Scientist: The target is a doublecortin domain-containing protein from Rozella allomycis.

Target sequence: MPPSDVFSRLTNTSTYTGTHKEKLNALKKAEKPISIILFRNGDKNDQGYKLMVKNFRTFDQVLRCATENVKLITGPVKKIYKSDLKTRIRSIDEFQDGECYLCCSGEAPNPGRLPTAMKVENQ

Starting binder: SLPMRLLPRLMRRILRRIRRKGARSAEAIDNVTYDVIDEFERENAGRPSLMKRVREEAILRVRRIFFQ

Modelled complex:
């Protein structure tokens, strides 16, 4: 009797995929320590807040840390953008070493008041 | 010695400017606040370490007054 619809196939797929991805993410963090610089939307003179990505397991932890340290007037940090002001970061794996990111609460990025210390790649 | 009175002066200027401009939205209050901070820092460029502390405290106080 062939078990063509057995639990082992579904279980193996889910367990393998989930465990494999978690293990790969841990190895990437251990092999390449990543630091980023977070900036306050609207503050031309913000010098940035350096954050070590390896200290965090989830993106929500990064948002909480950003809220405490970037200290937006408009509220908690809810959105983090790449320096192009169009690409929103939604997971820890999207951060790139040495890159600058802009923090917003509910408002959109303000291109007229970008921090001058925030470097834009491909200038 | 140190100009510990800078924070009240900065806060008074921010709040007065917000009222005079009729700034009511989060974005308007944000813009006015940073405009005033920029002016104030330029006027006090000789004390950058103190001004860094003063601006950070002013930011927190504006947030407390208008957003929590």

All structures and effects on binding here are computed predictions, not measurements.

The first trial is E56→K, in the binder's third helix, where the glutamate forms a salt bridge with target R40. Is it predicted to strengthen or weaken binding?

Colleague: To weaken it greatly, with no reliable bound arrangement emerging. Lysine probably turns attraction to R40 into repulsion. The starting binder remains the current lead.

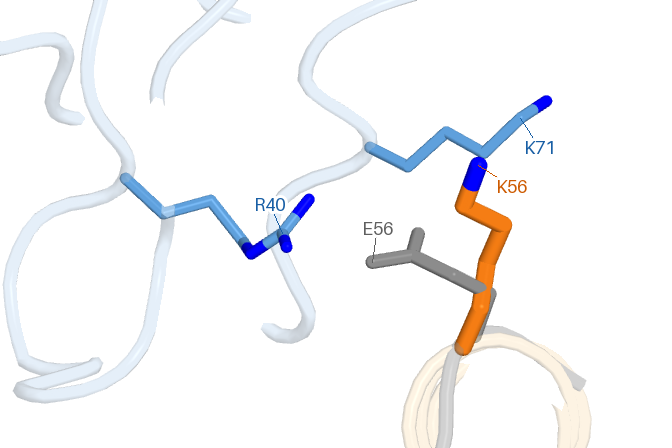
E56→K near target R40 and K71, with the old side chain gray, the new one orange and target residues blue. In every panel, a dashed line is a polar contact in that particular model; the text goes by what most predictions agree on, which may be fewer bonds.

Scientist: Next is N31→T/Y34→E, in the second helix. N31 hydrogen-bonds to target N110, while Y34 rests against target G42, D43 and I73 and makes a backbone hydrogen bond with R113. True or false: this costs binding.

Colleague: True, a large loss is predicted, and the binder cannot be placed confidently. Exchanging a ring for an acid beside target D43 looks unfavorable, but either substitution could be responsible.

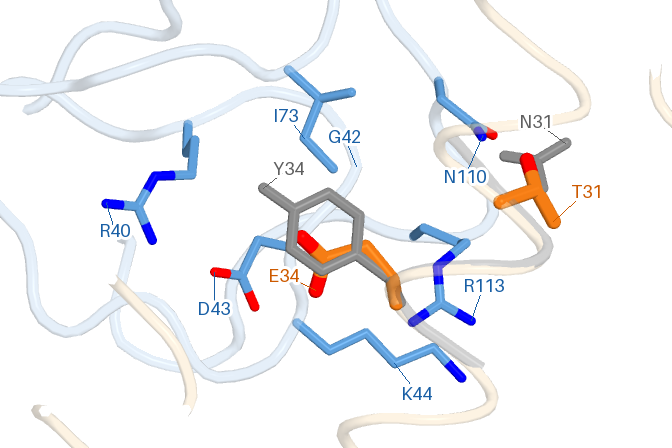
N31→T/Y34→E overlaid on the earlier pose, with target R40, G42, D43, I73, N110 and R113.

Scientist: Take E41→V/I59→R. Binder E41, in the second helix, hydrogen-bonds to target N45, and I59, in the third, touches target I73. What happens to binding?

Colleague: Predicted binding rises sharply, making this the current lead. V41 has no lasting contact. R59 lies against target I73 and, despite their shared charge, R40, and hydrogen-bonds to the K71 backbone. Binder A26 also meets target T74. Arginine's reach may help, but the credit belongs to the pair.

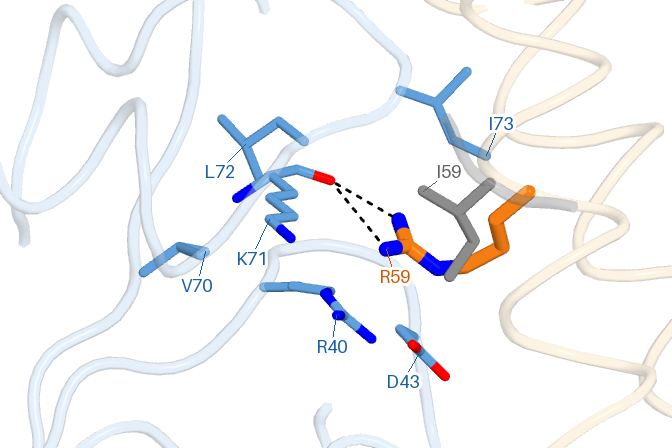
I59→R with target R40, D43 and V70 through I73.

Scientist: Binder T33, in the second helix, sits against target I73. What is the expected effect of T33→P?

Colleague: Much weaker binding. Proline still touches I73, and binder R63 and F67 add contacts, but A26 leaves target T74 and the E56 bridge to target R40 opens. Lacking a backbone amide hydrogen, proline probably distorts the helix.

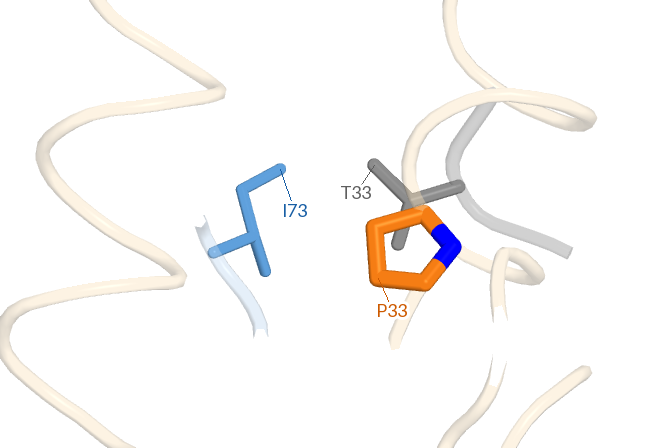
T33→P beside target I73.

Scientist: In R59→F/F67→T, the arginine contacts target R40, K71 and I73, and the third helix's F67 covers target I73 and T74. Does this bind more tightly than the current lead?

Colleague: No, far less tightly by prediction, with no dependable placement. Threonine offers much less nonpolar surface than F67, and a rigid ring may fit poorly at 59, though their effects cannot be separated.

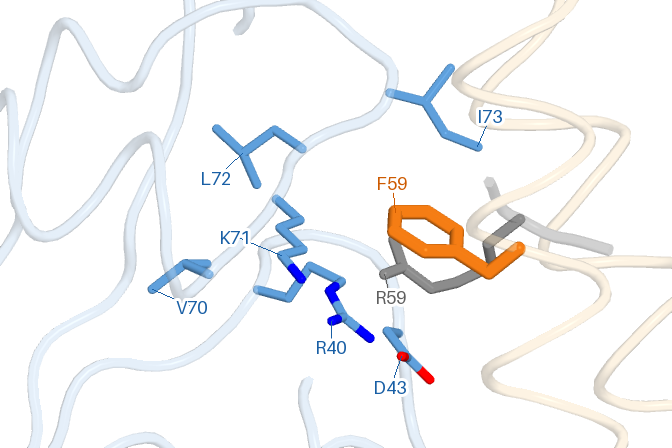
R59→F with target R40, D43 and V70 through I73.

Scientist: Binder D35, in the second helix, has a salt bridge with target R113. Would D35→Q strengthen or weaken binding?

Colleague: It is predicted to weaken it severely, leaving the complex uncertain. Neutral glutamine cannot keep the charge pairing, which may matter in this version of the binder.

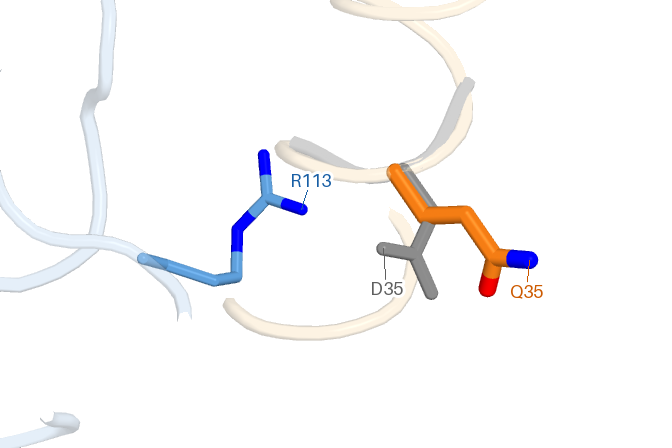
D35→Q superimposed on the earlier pose, near target R113.

Scientist: Binder K52, in the third helix, makes no steady contact. True or false: K52→A costs binding.

Colleague: False, predicted binding is about the same, and the current lead stays. Alanine is also out of contact. The bridge from binder E56 to target R40 disappears, which suggests it is dispensable and that repulsion was the trouble with E56→K.

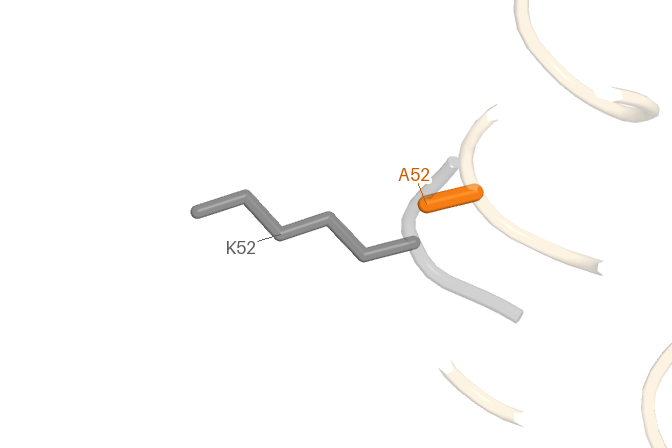
K52→A, with no target residue close enough to show.

Scientist: Suppose R59→K replaces the arginine that lies along target R40 and I73 and bonds to the K71 backbone. What happens?

Colleague: Predicted binding decreases. Lysine keeps I73 and forms a salt bridge with target D43, but loses the backbone bond and the packing on R40. It may retain the repulsion from R40 without arginine's compensating contacts.

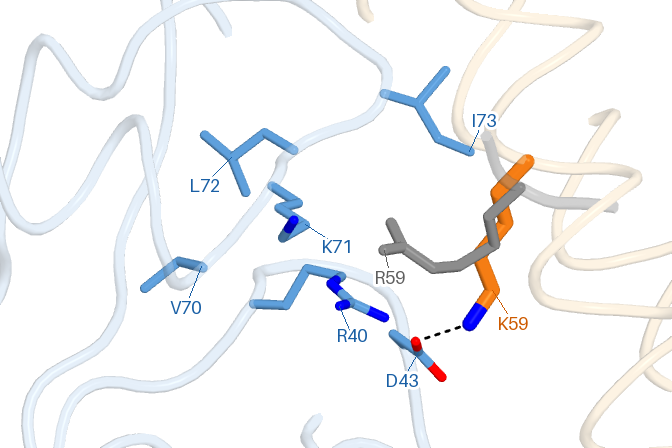
R59→K among target R40, D43, K71 and I73.

Scientist: What should we expect from D35→K, replacing the aspartate paired with target R113?

Colleague: A steep fall in predicted binding, with no convincing docked structure. A positive side chain facing R113 would probably be repelled.

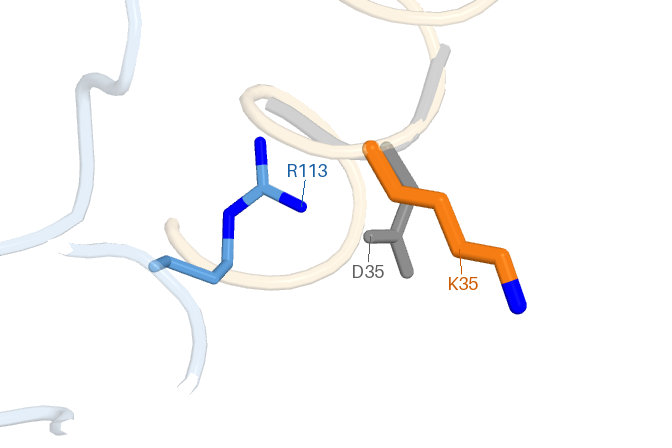
D35→K laid over the earlier pose, beside target R113.

Scientist: R59→S shortens the residue touching target R40, K71 and I73. Is binding tighter?

Colleague: No, it is predicted to be about as tight, so the current lead keeps R59. Serine touches only I73. Binder A26 and E56 lose their contacts, and D38 nears the like-charged target D43. Shedding the repulsion from R40 may offset those losses. Arginine appears optional, so E41→V may have contributed to the earlier gain.

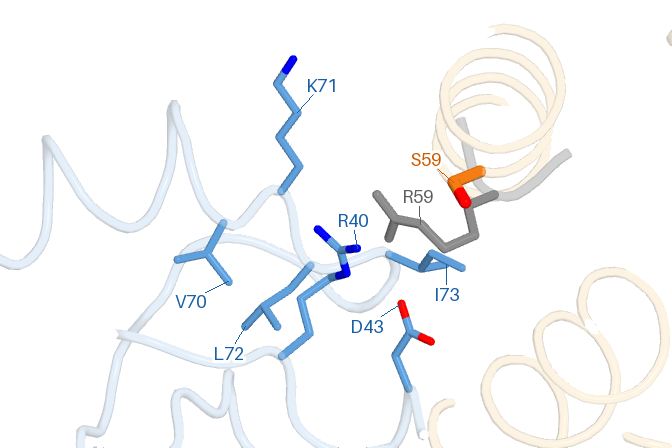
R59→S with target R40, D43, K71 and I73.

Scientist: Binder E27, in the second helix, rests against target E107. Does E27→A strengthen or weaken binding?

Colleague: It is predicted to strengthen it, and this becomes the current lead. Alanine only grazes E107. Removing one of two neighboring negative charges is probably worth more than the lost contact.

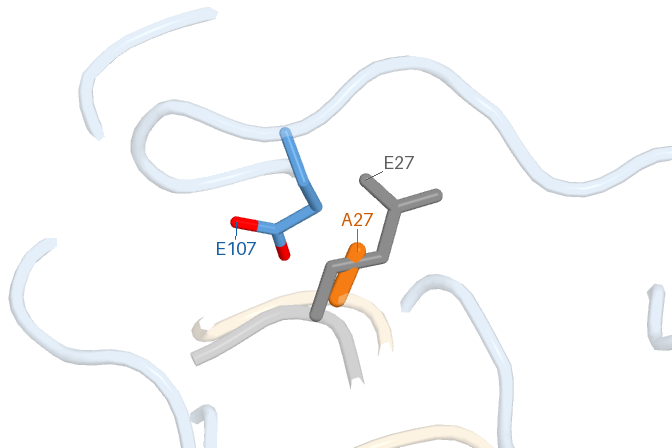
E27→A next to target E107.

Scientist: Now N31→S/Y34→I. N31 bonds to target N110, and Y34 lies across target G42, D43, I73 and R113, with its backbone hydrogen bond to R113. True or false: binding suffers.

Colleague: True, the predicted loss is large, and no trustworthy pose remains. Isoleucine may not span the ring's footprint, and serine may fall short of N110. Neither is isolated here.

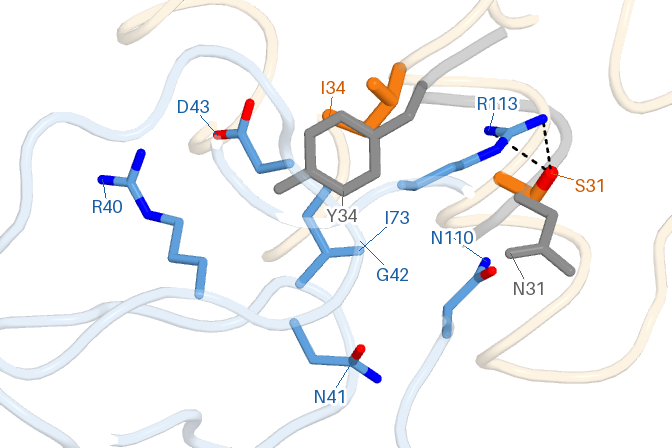
N31→S/Y34→I with target R40 through D43, I73, N110 and R113.

Scientist: Binder D30, in the second helix, touches target T74 and sits near the like-charged E107. What happens with D30→E?

Colleague: Binding is predicted to drop. Glutamate still touches T74 and remains near E107, while binder A26 loses T74. The longer side chain presumably disturbs the fit without relieving the repulsion.

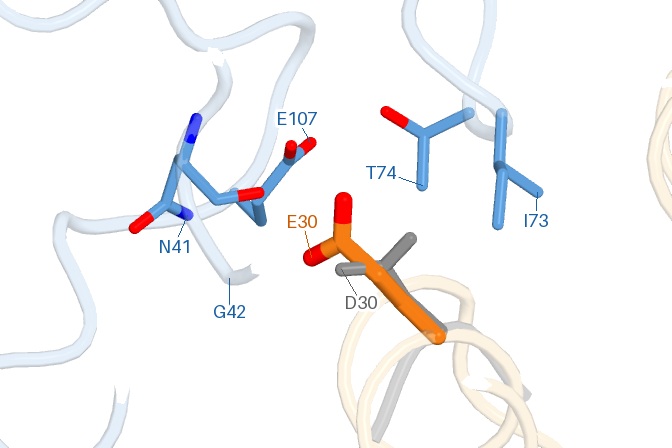
D30→E with target N41, G42, I73, T74 and E107.

Scientist: D35→Q comes up again, now alongside A27, with the aspartate still bridging to target R113. What is the expected effect?

Colleague: Essentially none, and the current lead keeps D35. Glutamine hardly reaches R113. Binder N31 and R55 lose polar contacts, while D30 gains target I73, and L60 and R63 gain K71. Perhaps E27→A makes the interface more forgiving, but the contacts do not settle why the two trials differ.

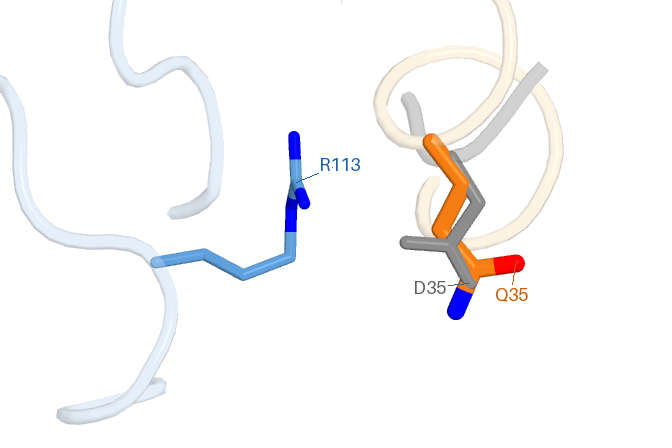
D35→Q beside target R113.

Scientist: Y34→K changes only the tyrosine spread over target G42, D43, I73 and R113. Does it bind more tightly?

Colleague: No, predicted binding is far weaker, and the binder finds no clear position. This isolates Y34, whose broad ring probably provides packing that a slender, charged chain cannot replace.

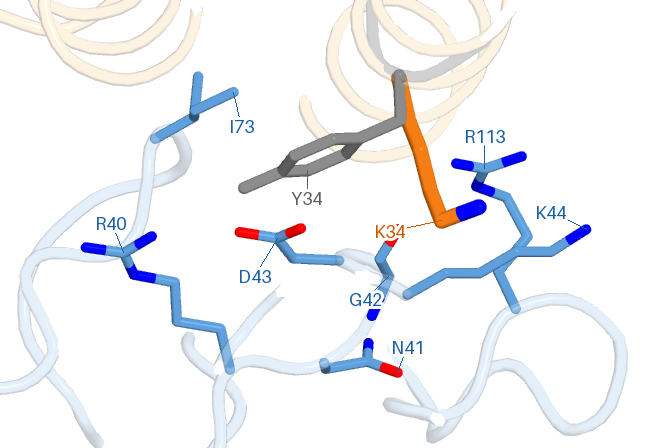
Y34→K overlaid on the earlier pose, with target R40 through K44, I73 and R113.

Scientist: Binder R63, in the third helix, leans on target I73. Would R63→L strengthen or weaken binding?

Colleague: A marked weakening is predicted. Leucine touches target K71 as well as I73, and binder D30 and L60 gain packing. However, binder N31 switches from target N110 to R113, and D38 loses its salt bridge with R113. The binder may shift unfavorably, though the local contacts do not explain so large a loss.

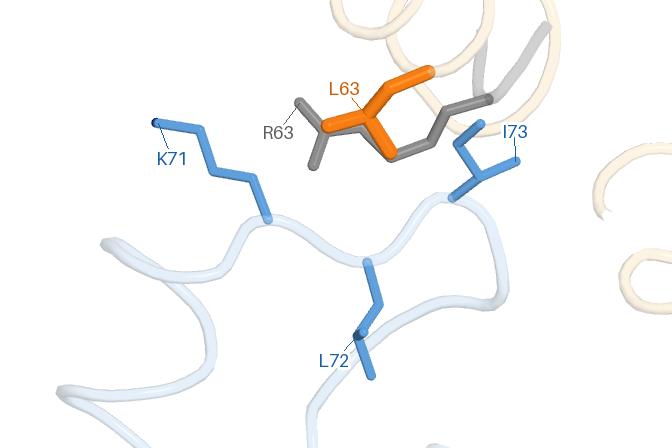
R63→L with target K71, L72 and I73.

Scientist: D30→N alters the aspartate touching target T74 near E107. True or false: it costs binding.

Colleague: False, it gains predicted binding and becomes the current lead. Asparagine keeps T74 and hydrogen-bonds to the backbone of target N41. Removing the charge and adding a hydrogen-bond donor at the same size likely explains it, even though binder R55 and E56 lose their salt bridges.

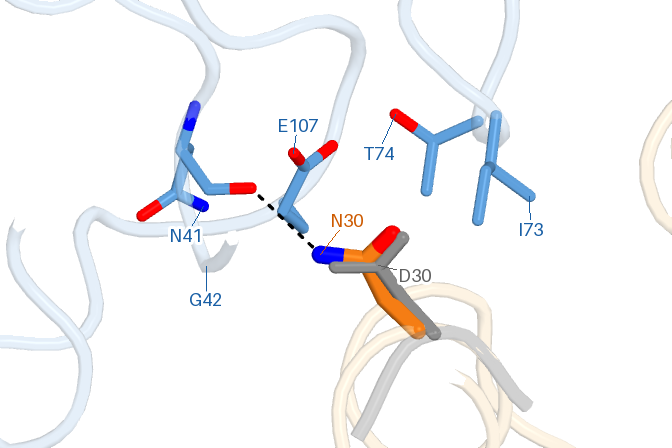
D30→N with target N41, G42, I73, T74 and E107.

Scientist: Consider R59→K/F67→S. R59 now bridges to target D43 while touching R40 and I73, and F67 covers target I73 and T74. What happens?

Colleague: Predicted binding falls heavily. Lysine keeps D43 and I73 but no longer packs against R40, and serine makes no stable contact. Binder E56 regains target R40 but approaches the like-charged D43. Lysine alone was unfavorable earlier, and losing the ring probably adds to that.

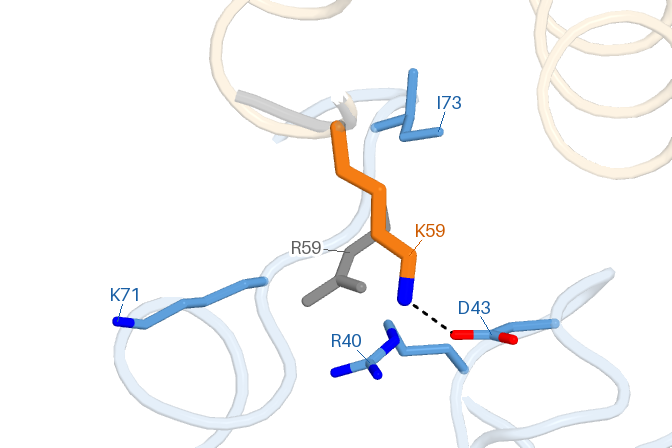
R59→K near target R40, D43, K71 and I73.

Scientist: K52→E/R61→L changes two third-helix residues, neither in steady contact with the target. What is the expected effect?

Colleague: Little or none, so the current lead stands. Both new side chains also stay clear of the target, which probably explains the tolerance.

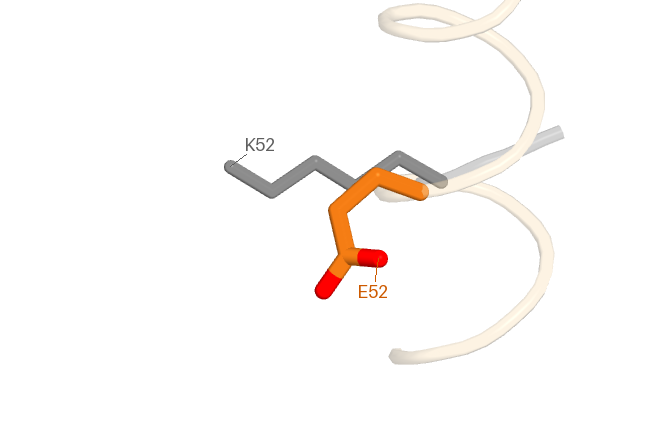
K52→E, with no target residue near enough to draw.

Scientist: Which design is best overall?

Colleague: The one carrying E27→A/D30→N/E41→V/I59→R. It has a confidently modelled interface and is predicted to bind far better than the starting binder.

Its sequence is: SLPMRLLPRLMRRILRRIRRKGARSAAAINNVTYDVIDEFVRENAGRPSLMKRVREEARLRVRRIFFQ

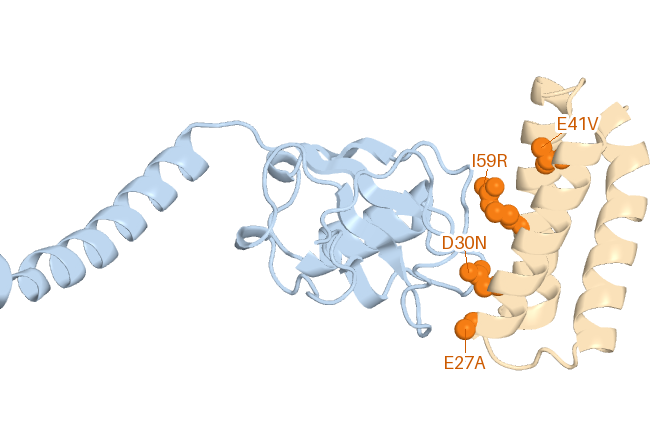
The final complex, with the target pale blue, the binder pale orange and side chains that differ from the start as orange spheres.

Scientist: What does this target want from a binder?

Colleague: The predictions favor two helices covering the target's loop around I73 and T74, using binder A26, N30, T33, Y34, R59, V62, R63 and F67. They support tyrosine at 34, arginine over leucine at 63, and no proline at 33. An aromatic ring at 67 also looks useful, though it was only changed together with 59.

Near target E107, they favor neutral side chains: alanine at binder 27 and asparagine at 30, which reaches the target's N41 backbone. Binder N31 bonds to target N110, and D35 and D38 pair with target R113, although glutamine at 35 was tolerated in one of two backgrounds. With V41 present, position 59 accepts arginine or serine better than lysine. Positions 52 and 61 appear permissive.

The modelled changes to avoid are lysine at binder 35 or 56, facing the target's arginines, acids close to target E107, and loss of the Y34 ring.